# Mutating a minibinder against a Streptomyces histidine kinase/HSP90-like ATPase domain

The target is a histidine kinase/HSP90-like ATPase domain-containing protein from Streptomyces.

Target sequence: MTFAPLALPPPPAALTLERRLTIRSLLPPRDAQAARIQALTCMATFGWPDPLGLAVATVDHLVRNASQFGRCADKEIGLRIARTEADDLLIDVTDHNPEFPSFEQAAAGFLGKGLWRIAQYGGVVSWHPHECGLGKTVRAVLRGDRS

Starting binder sequence: NRAFRILALLIKLIIEFADDSDDDDDDDEDLQAFLRHLKSVIVLFLSSFSDKLTDEEKEELESIAEEIDKVIGDRSKAVKFLRRVYKRFKKQ

This is the structural model for those sequences.
């Protein structure tokens, strides 16, 4: 009997630009608002063309989930915004809960449309627990607008 | 103009933060940091993308950056200013 791991980390992306940010976790709506502002600032400095709306909404959803379910009370949420060599936008959100048992249901849209919407626009969502067992990273990779 | 669309979105997000936040020291510090972020993006556009801006657009962005410095210590004035700028950008 063979079991696949529940969530394998994606391979590291080759990055051309990167910003690492932390968000002091207080309340999910406020944490998401702060994250959107900081992420948009980063994307503007990267020259990220479009779609900015999807990217901002993705940050909002991932940070809101980390704030709400990531055991982040009075701790920091990690946020990485990066541009890859393939000209994609990489968004990592790190929290303090190593589990994501509902990931497949969330990605399929059964627990809200946030992760599902990413895939509908050609993005890829994944997650991995940290080896230390003290948290996880949820990753979204979004393609830039080519039009 | 894409620069103004990016700035309008950023301004809208900062206004929403300010509207939903309390008048405590942590939220005021965050608002000030966000206003500095907005100014930094404006300065970047003026320095790195100036050939894609008209003289009128440059003057408008310069005026906004200067006003941020004047209002950054006063939450009420800052939000009032940002709402005025946002309305102007929406008309475009």
């Amino acid at each position: 009997m063979t079991f696949a791991p529940l969530a394998l980390p994606p391979p590291p992306a080759a990055l051309t630009l990167e910003r690492r940010l932390t968000i002091r976790s207080l309340l999910p709506p406020r944490d998401a608002q702060a994250a959107r502002i900081q992420a948009l600032t980063c994307m503007a400095t990267f020259g990220w063309p479009d779609p900015l709306g999807l990217a901002v909404a993705t940050v909002d959803h991932l940070v809101r989930n980390a704030s709400q379910f990531g055991r982040c009370a009075d701790k920091e949420i990690g946020l990485r915004i990066a541009r890859t060599e393939a000209d994609d936008l990489l968004i990592d959100v790190t929290d303090h809960n190593p589990e994501f048992p509902s990931f497949e249901q969330a990605a399929a849209g059964f627990l809200g449309k946030g992760l599902w919407r990413i895939a509908q626009y050609g993005g890829v969502v994944s997650w991995h627990p940290h080896e230390c067992g003290l948290g996880k990273t949820v990753r979204a990779v979004l393609r830039g607008d080519r039009s | 103009n894409r620069a103004f669309r990016i700035l309008a979105l950023l301004i809208k997000l900062i206004i929403e933060f300010a509207d939903d936040s309390d008048d405590d020291d942590d939220d005021d510090e965050d608002l000030q940091a966000f206003l500095r972020h907005l100014k930094s993006v404006i300065v970047l556009f003026l320095s790195s993308f100036s050939d894609k801006l008209t003289d009128e657009e440059k003057e408008e962005l310069e005026s906004i950056a200067e006003e941020i410095d004047k209002v950054i210590g006063d939450r009420s004035k800052a939000v009032k200013f940002l709402r005025r700028v946002y309305k102007r950008f929406k008309k475009q």

Nothing here is measured experimentally; all structures and binding effects are computational predictions.

## Variant 1: D20G+G73N

D20G+G73N appears, in the prediction, to impair binding. D20, on binder helix 1, hydrogen-bonds to and rests against target Q33, and glycine has no side chain to do either. Binder loop position 73 makes no lasting target contact, so D20G is the likelier cause. The starting design remains the parent sequence.

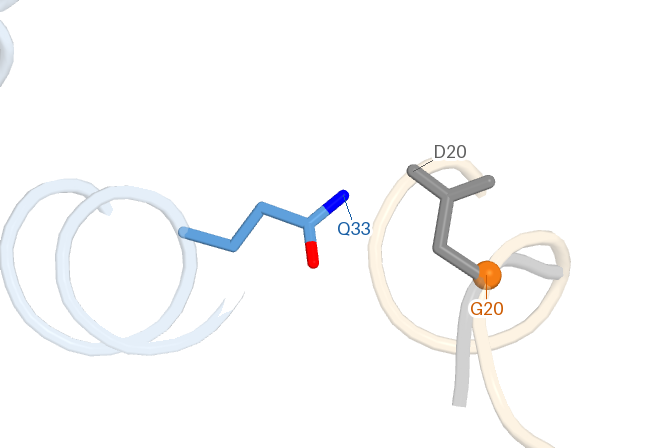
D20G beside target Q33, with the old side chain in gray, the new residue in orange and the target in blue. In every panel, a dashed line is a polar contact in that particular model; the text follows the consensus of the predictions, so the two can differ.

## Variant 2: F17W+R84K

For F17W+R84K, the computed result is a gain in binding over the parent sequence. On binder helix 1, F17 leans on target R30 alone, whereas W17 also covers target Q33 and I37 and makes a backbone hydrogen bond with R30. The larger indole plausibly explains the gain, since binder position 84 is off the interface. Binder D30 loses its salt bridge to target R30, but both mutations carry forward.

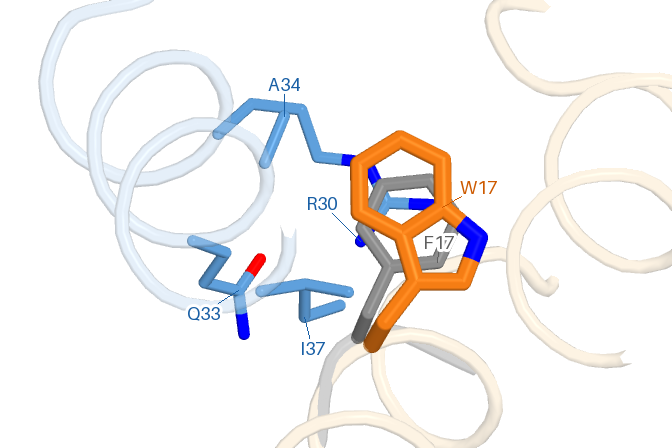
F17W with target R30, Q33, A34 and I37.

## Variant 3: R5Y+D26E

According to the prediction, R5Y+D26E binds about as well as the parent sequence. Binder R5 gives up a salt bridge to target D50, which suggests that pair is dispensable, and the new E26 on helix 2 only grazes target R24. Neither mutation is kept.

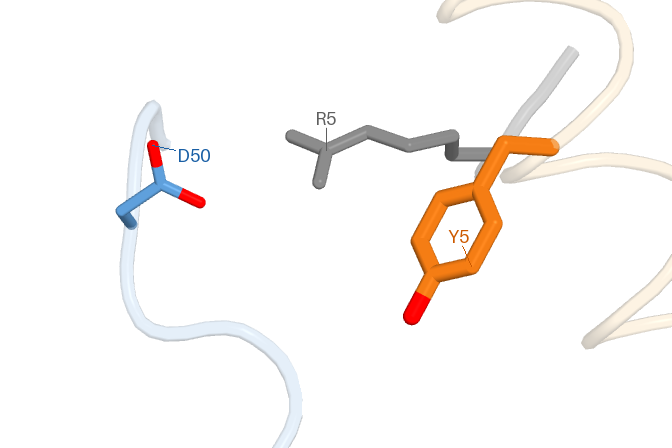
R5Y with target D50.

## Variant 4: D25N+F34T

D25N+F34T is predicted to impair binding severely, and the variant cannot be placed reliably on the target. In the parent sequence, D25 has no stable partner, while F34 on helix 2 lies against target A34 and I37. Small, polar threonine probably cannot cover that hydrophobic patch. The pair is dropped.

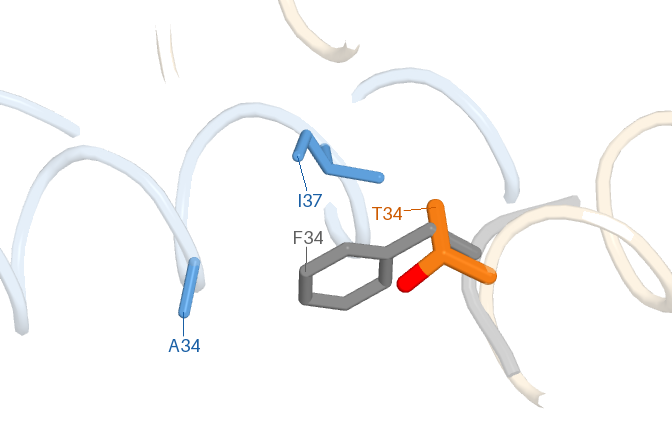
F34T laid onto the parent sequence's pose, with target A34 and I37.

## Variant 5: D20E+D26S

Modelled binding for D20E+D26S comes out level with the parent sequence, which stays in place. Binder E20 preserves the hydrogen bond to target Q33, so either carboxylate seems to serve. Binder position 26 has no consistent contact before or after.

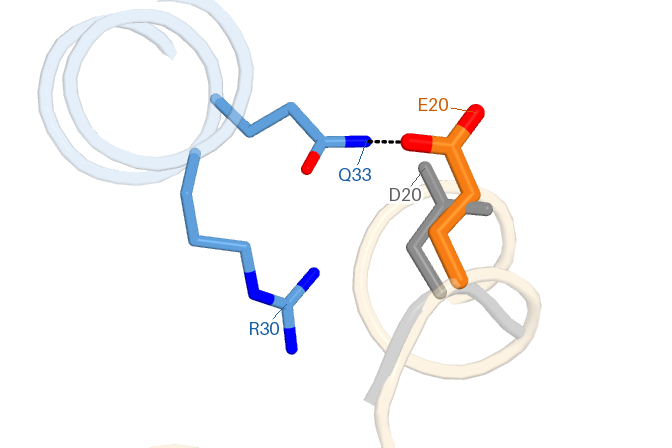
D20E with target R30 and Q33.

## Variant 6: F34Y+L44Y

The prediction has F34Y+L44Y binding better than the parent sequence, and both mutations are adopted. On binder helix 2, Y34 still rests on target I37, though no longer on A34, and Y44 sits against target T45 as leucine does. Tyrosine generally suits partly exposed interface edges, but these contacts do not explain the gain.

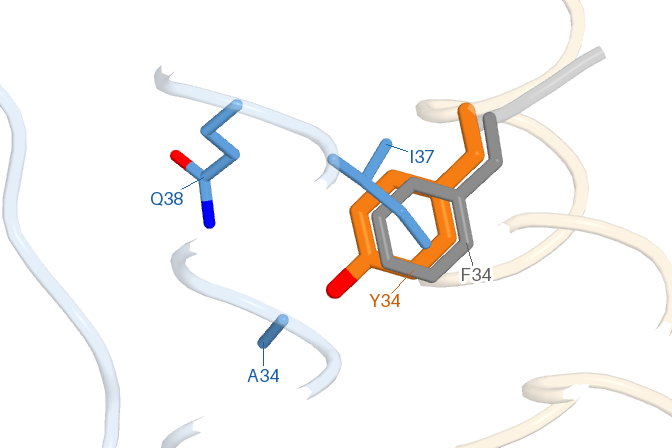
F34Y with target A34, I37 and Q38.

## Variant 7: L9R+H37N

L9R+H37N appears to improve predicted binding. Binder H37 simply lies against target T41, while N37 keeps that contact and hydrogen-bonds to target Q38 and T41. An amide can both donate and accept, which suits these polar neighbors. Binder R9 only brushes target L40 and L52, where leucine presses on L40, so N37 is the more plausible contributor. Both carry forward.

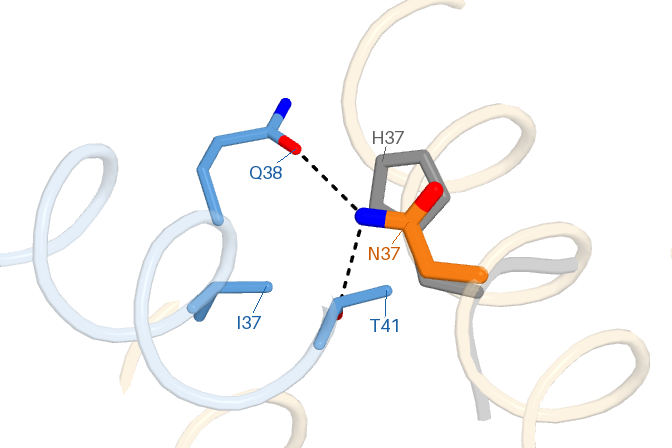
H37N with target I37, Q38 and T41.

## Variant 8: D30W+N37H

For D30W+N37H, the computed result is a large loss of binding. Restoring histidine removes the hydrogen bonds to target Q38 and T41, and the bulky binder W30 merely skims target T22, R24 and Q38. Earlier designs tolerate histidine here, so the tryptophan may share the blame. Both are discarded.

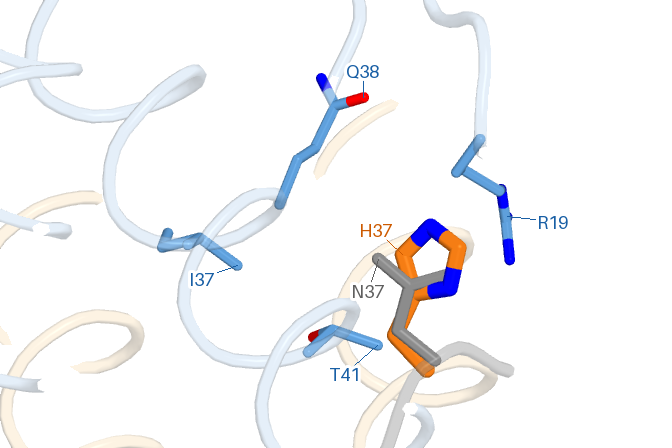
N37H with target R19, I37, Q38 and T41.

## Variant 9: R2H+W17G

According to the prediction, R2H+W17G binds far worse than the parent sequence and is set aside. Binder H2 loses arginine's hydrogen bonds to the backbone of target W48 and P49, and G17 gives up the indole's hold on target R30 and I37. Nearby, binder D20 and S21 lose hydrogen bonds, and new contacts elsewhere do not compensate. The missing ring is probably the main cost.

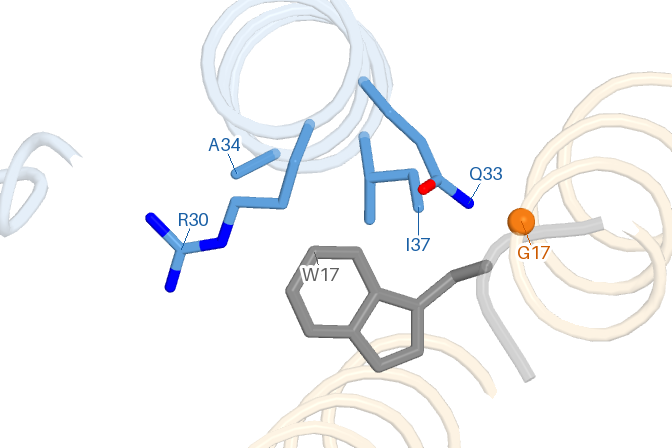
W17G with target R30, Q33, A34 and I37.

## Variant 10: R2M+I6W

R2M+I6W appears to have little effect on modelled binding. Binder M2 loses the backbone hydrogen bonds, while W6 settles against target L40, M43 and A44, a patch isoleucine hardly reaches. The effects may cancel, or both may be small. The parent sequence is unchanged.

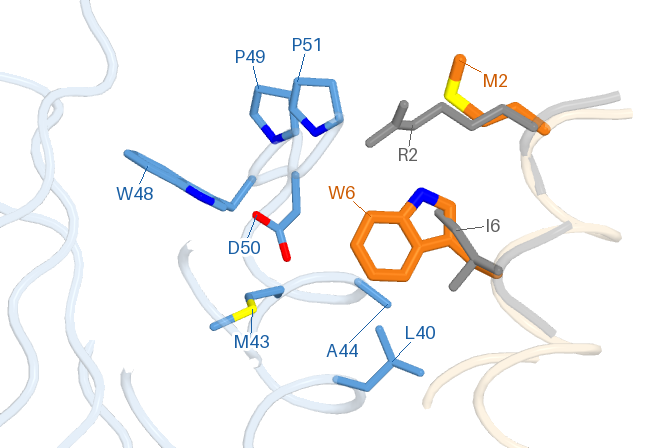
I6W and R2M with target residues including L40, M43, A44, W48 and P49.

## Variant 11: D26E+R88V

Computed binding for D26E+R88V shows a gain, and both mutations join the parent sequence. With one more methylene, binder E26 lies against target R24 and forms a salt bridge. Binder D27 also pairs with that arginine, and binder R9 settles onto target L40. V88, on binder helix 4, has no stable target contact, but an indirect contribution is possible, especially as variant 3 includes D26E without a gain.

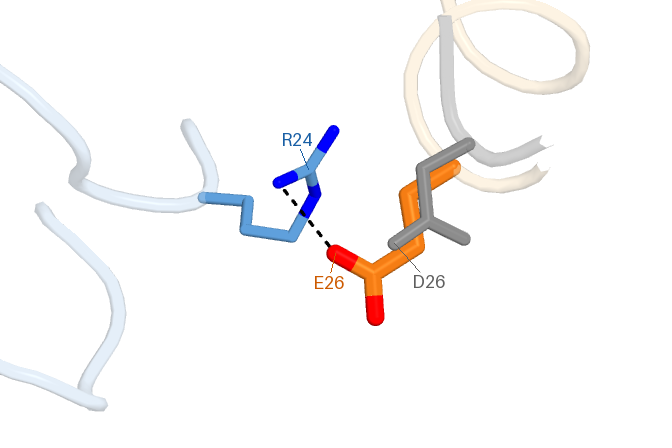
D26E with target R24.

## Variant 12: E16K+Y34Q

The prediction has E16K+Y34Q binding far worse than the parent sequence, with no dependable bound arrangement. Y34Q removes the ring covering target A34 and I37, echoing F34T. Binder E16 only grazes target Q33, although a positive charge near this arginine-rich surface could also hurt. Neither is kept.

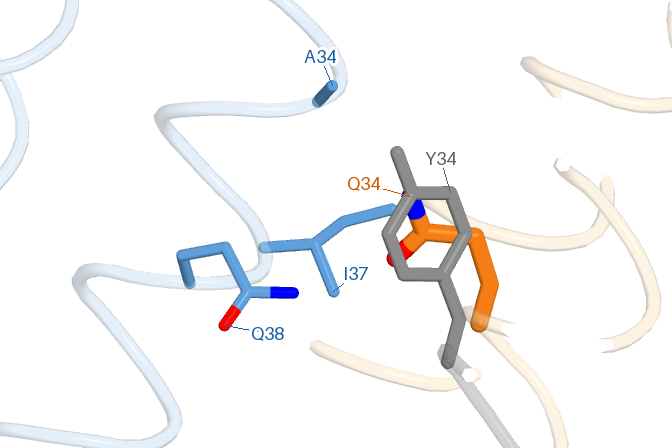
Y34Q with target A34, I37 and Q38.

## Variant 13: I6K+E26A

I6K+E26A is predicted to leave binding about the same and is not adopted. Binder K6 makes only glancing contacts around target L40 and A44, and binder F45 gains contact with target A44. Binder A26 still touches target R24 but cannot form the salt bridge, suggesting that the bridge is not essential.

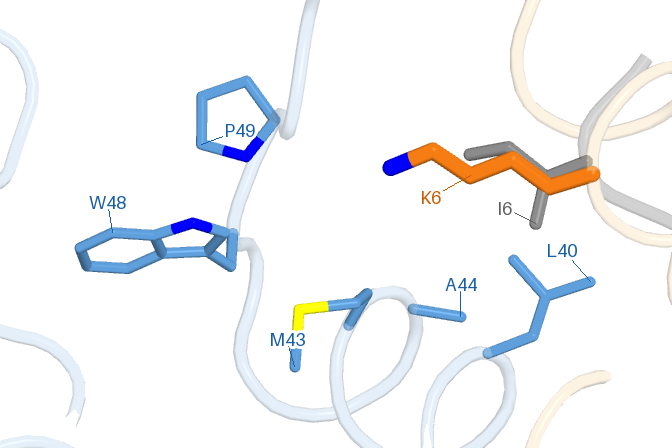
I6K with target L40, M43, A44, W48 and P49.

## Variant 14: S21G+E26Q

For S21G+E26Q, the computed result is parity with the parent sequence, which is retained. Binder loop position 21 hardly reaches target R30 either way. Binder Q26 stays against target R24, but the salt bridges from binder positions 26 and 27 to that arginine disappear, at no evident cost.

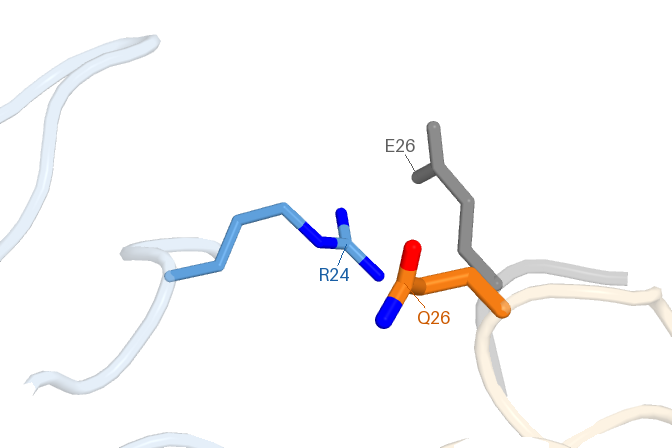
E26Q with target R24.

## Variant 15: I14D+Y44H

According to the prediction, I14D+Y44H binds far worse than the parent sequence, and no reliable complex emerges. Binder I14 normally meets target I37, and burying a carboxylate there is probably costly. Y44H also shrinks the ring lying on target A44 and T45, so the blame cannot be separated. Both are dropped.

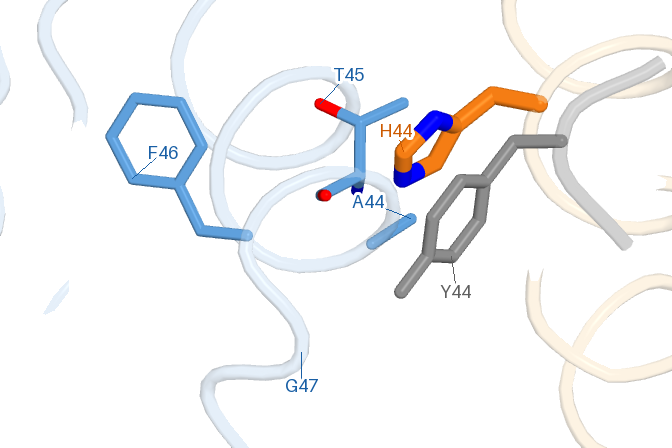
Y44H laid onto the parent sequence's pose, with target A44, T45, F46 and G47.

## Variant 16: I14L+E26V

I14L+E26V appears to impair modelled binding severely, leaving the binder's placement uncertain. Binder position 26 accepts alanine and glutamine, so suspicion falls on I14L: the fit against target I37 may need isoleucine's shape. Valine's low helix propensity could also matter. The parent sequence stands.

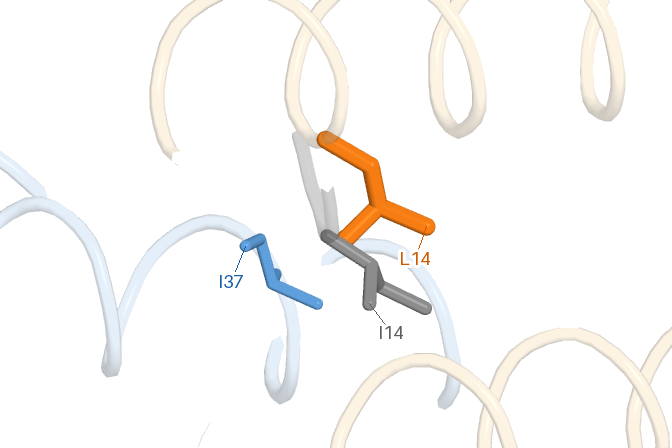
I14L with target I37.

## Variant 17: I6E+L13V

Predicted binding for I6E+L13V shows a large loss, with no convincing bound position. Binder L13 spans target R36, I37 and L40, which the shorter valine probably cannot do. Binder position 6 tolerates tryptophan and lysine, though an acid near target L40 and A44 may add a penalty. Neither carries forward.

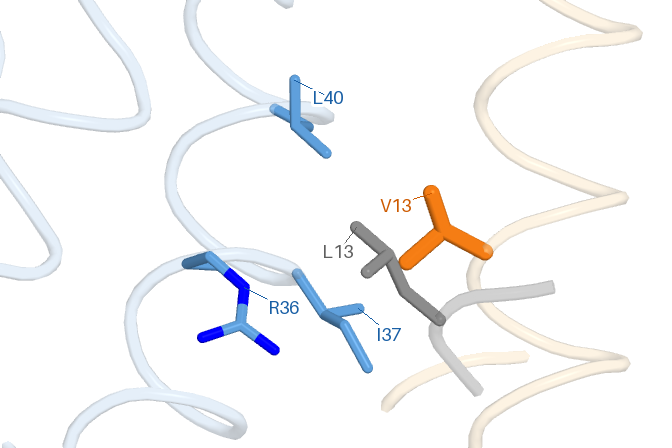
L13V with target R36, I37 and L40.

## Variant 18: E26P+Y44K

The prediction has E26P+Y44K binding worse than the parent sequence, so it is discarded. Binder P26 loses contact with target R24, and K44 keeps target T45 but loses A44. Binder D27 loses its bridge to target R24, and binder N37 its hydrogen bonds. Such scattered losses suggest that helix 2 shifts, perhaps distorted by proline.

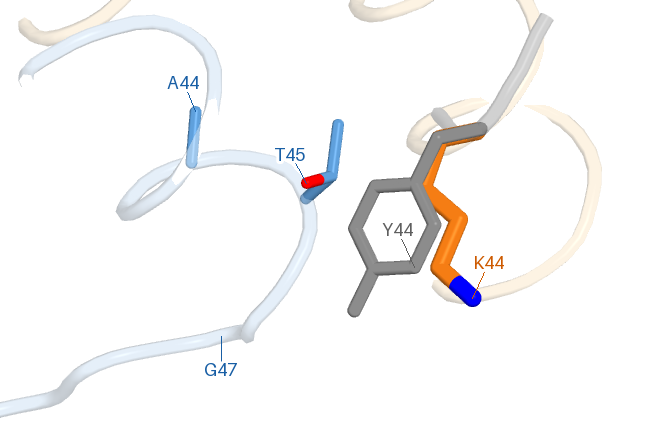
Y44K with target A44, T45 and G47.

## Variant 19: R2E+E26D

R2E+E26D appears to have essentially no effect on computed binding and is not adopted. Binder E2 loses the hydrogen bond to the backbone of target P49, and binder D26 touches target R24 without a salt bridge. Both interactions again look optional.

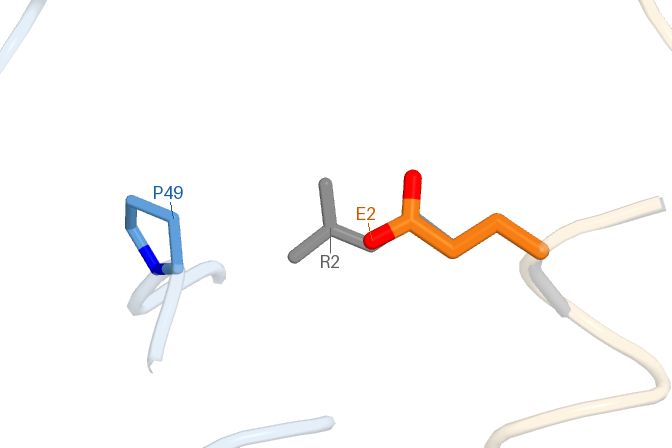
R2E with target P49.

## The final design and what the target favors

The best design is variant 11, which carries L9R+F17W+D26E+F34Y+H37N+L44Y+R84K+R88V. It is predicted to bind far better than the starting design, through a confidently modelled interface.

Final sequence: NRAFRILARLIKLIIEWADDSDDDDEDDEDLQAYLRNLKSVIVYFLSSFSDKLTDEEKEELESIAEEIDKVIGDRSKAVKFLRKVYKVFKKQ

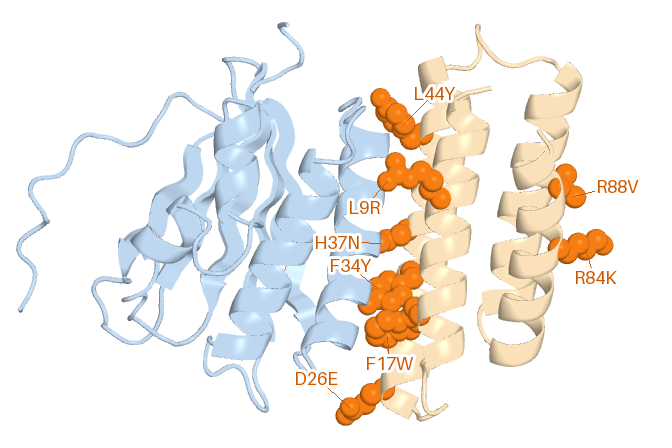
The final complex, with the target pale blue, the binder pale orange and side chains that differ from the start as orange spheres.

The predictions favor two binder helices enclosing target I37 with hydrophobic side chains: L10, L13, I14, W17 and an aromatic residue at position 34. Along helix 2, they favor a small amide at position 37 to hydrogen-bond with target Q38 and T41, followed by V41 and Y44 covering target T41, A44 and T45. At binder position 20, either aspartate or glutamate can reach target Q33.

The rim is more forgiving. Binder positions 2, 6 and 26 accept varied side chains, and individual salt bridges to target R24 seem expendable. Because the mutations come in pairs, these assignments are inferences. With that caveat, the predictions argue against shrinking binder residues 13, 17 or 34, charging or reshaping I14, removing the side chain at 20, pairing a bulky residue 30 with histidine at 37, or putting proline into helix 2.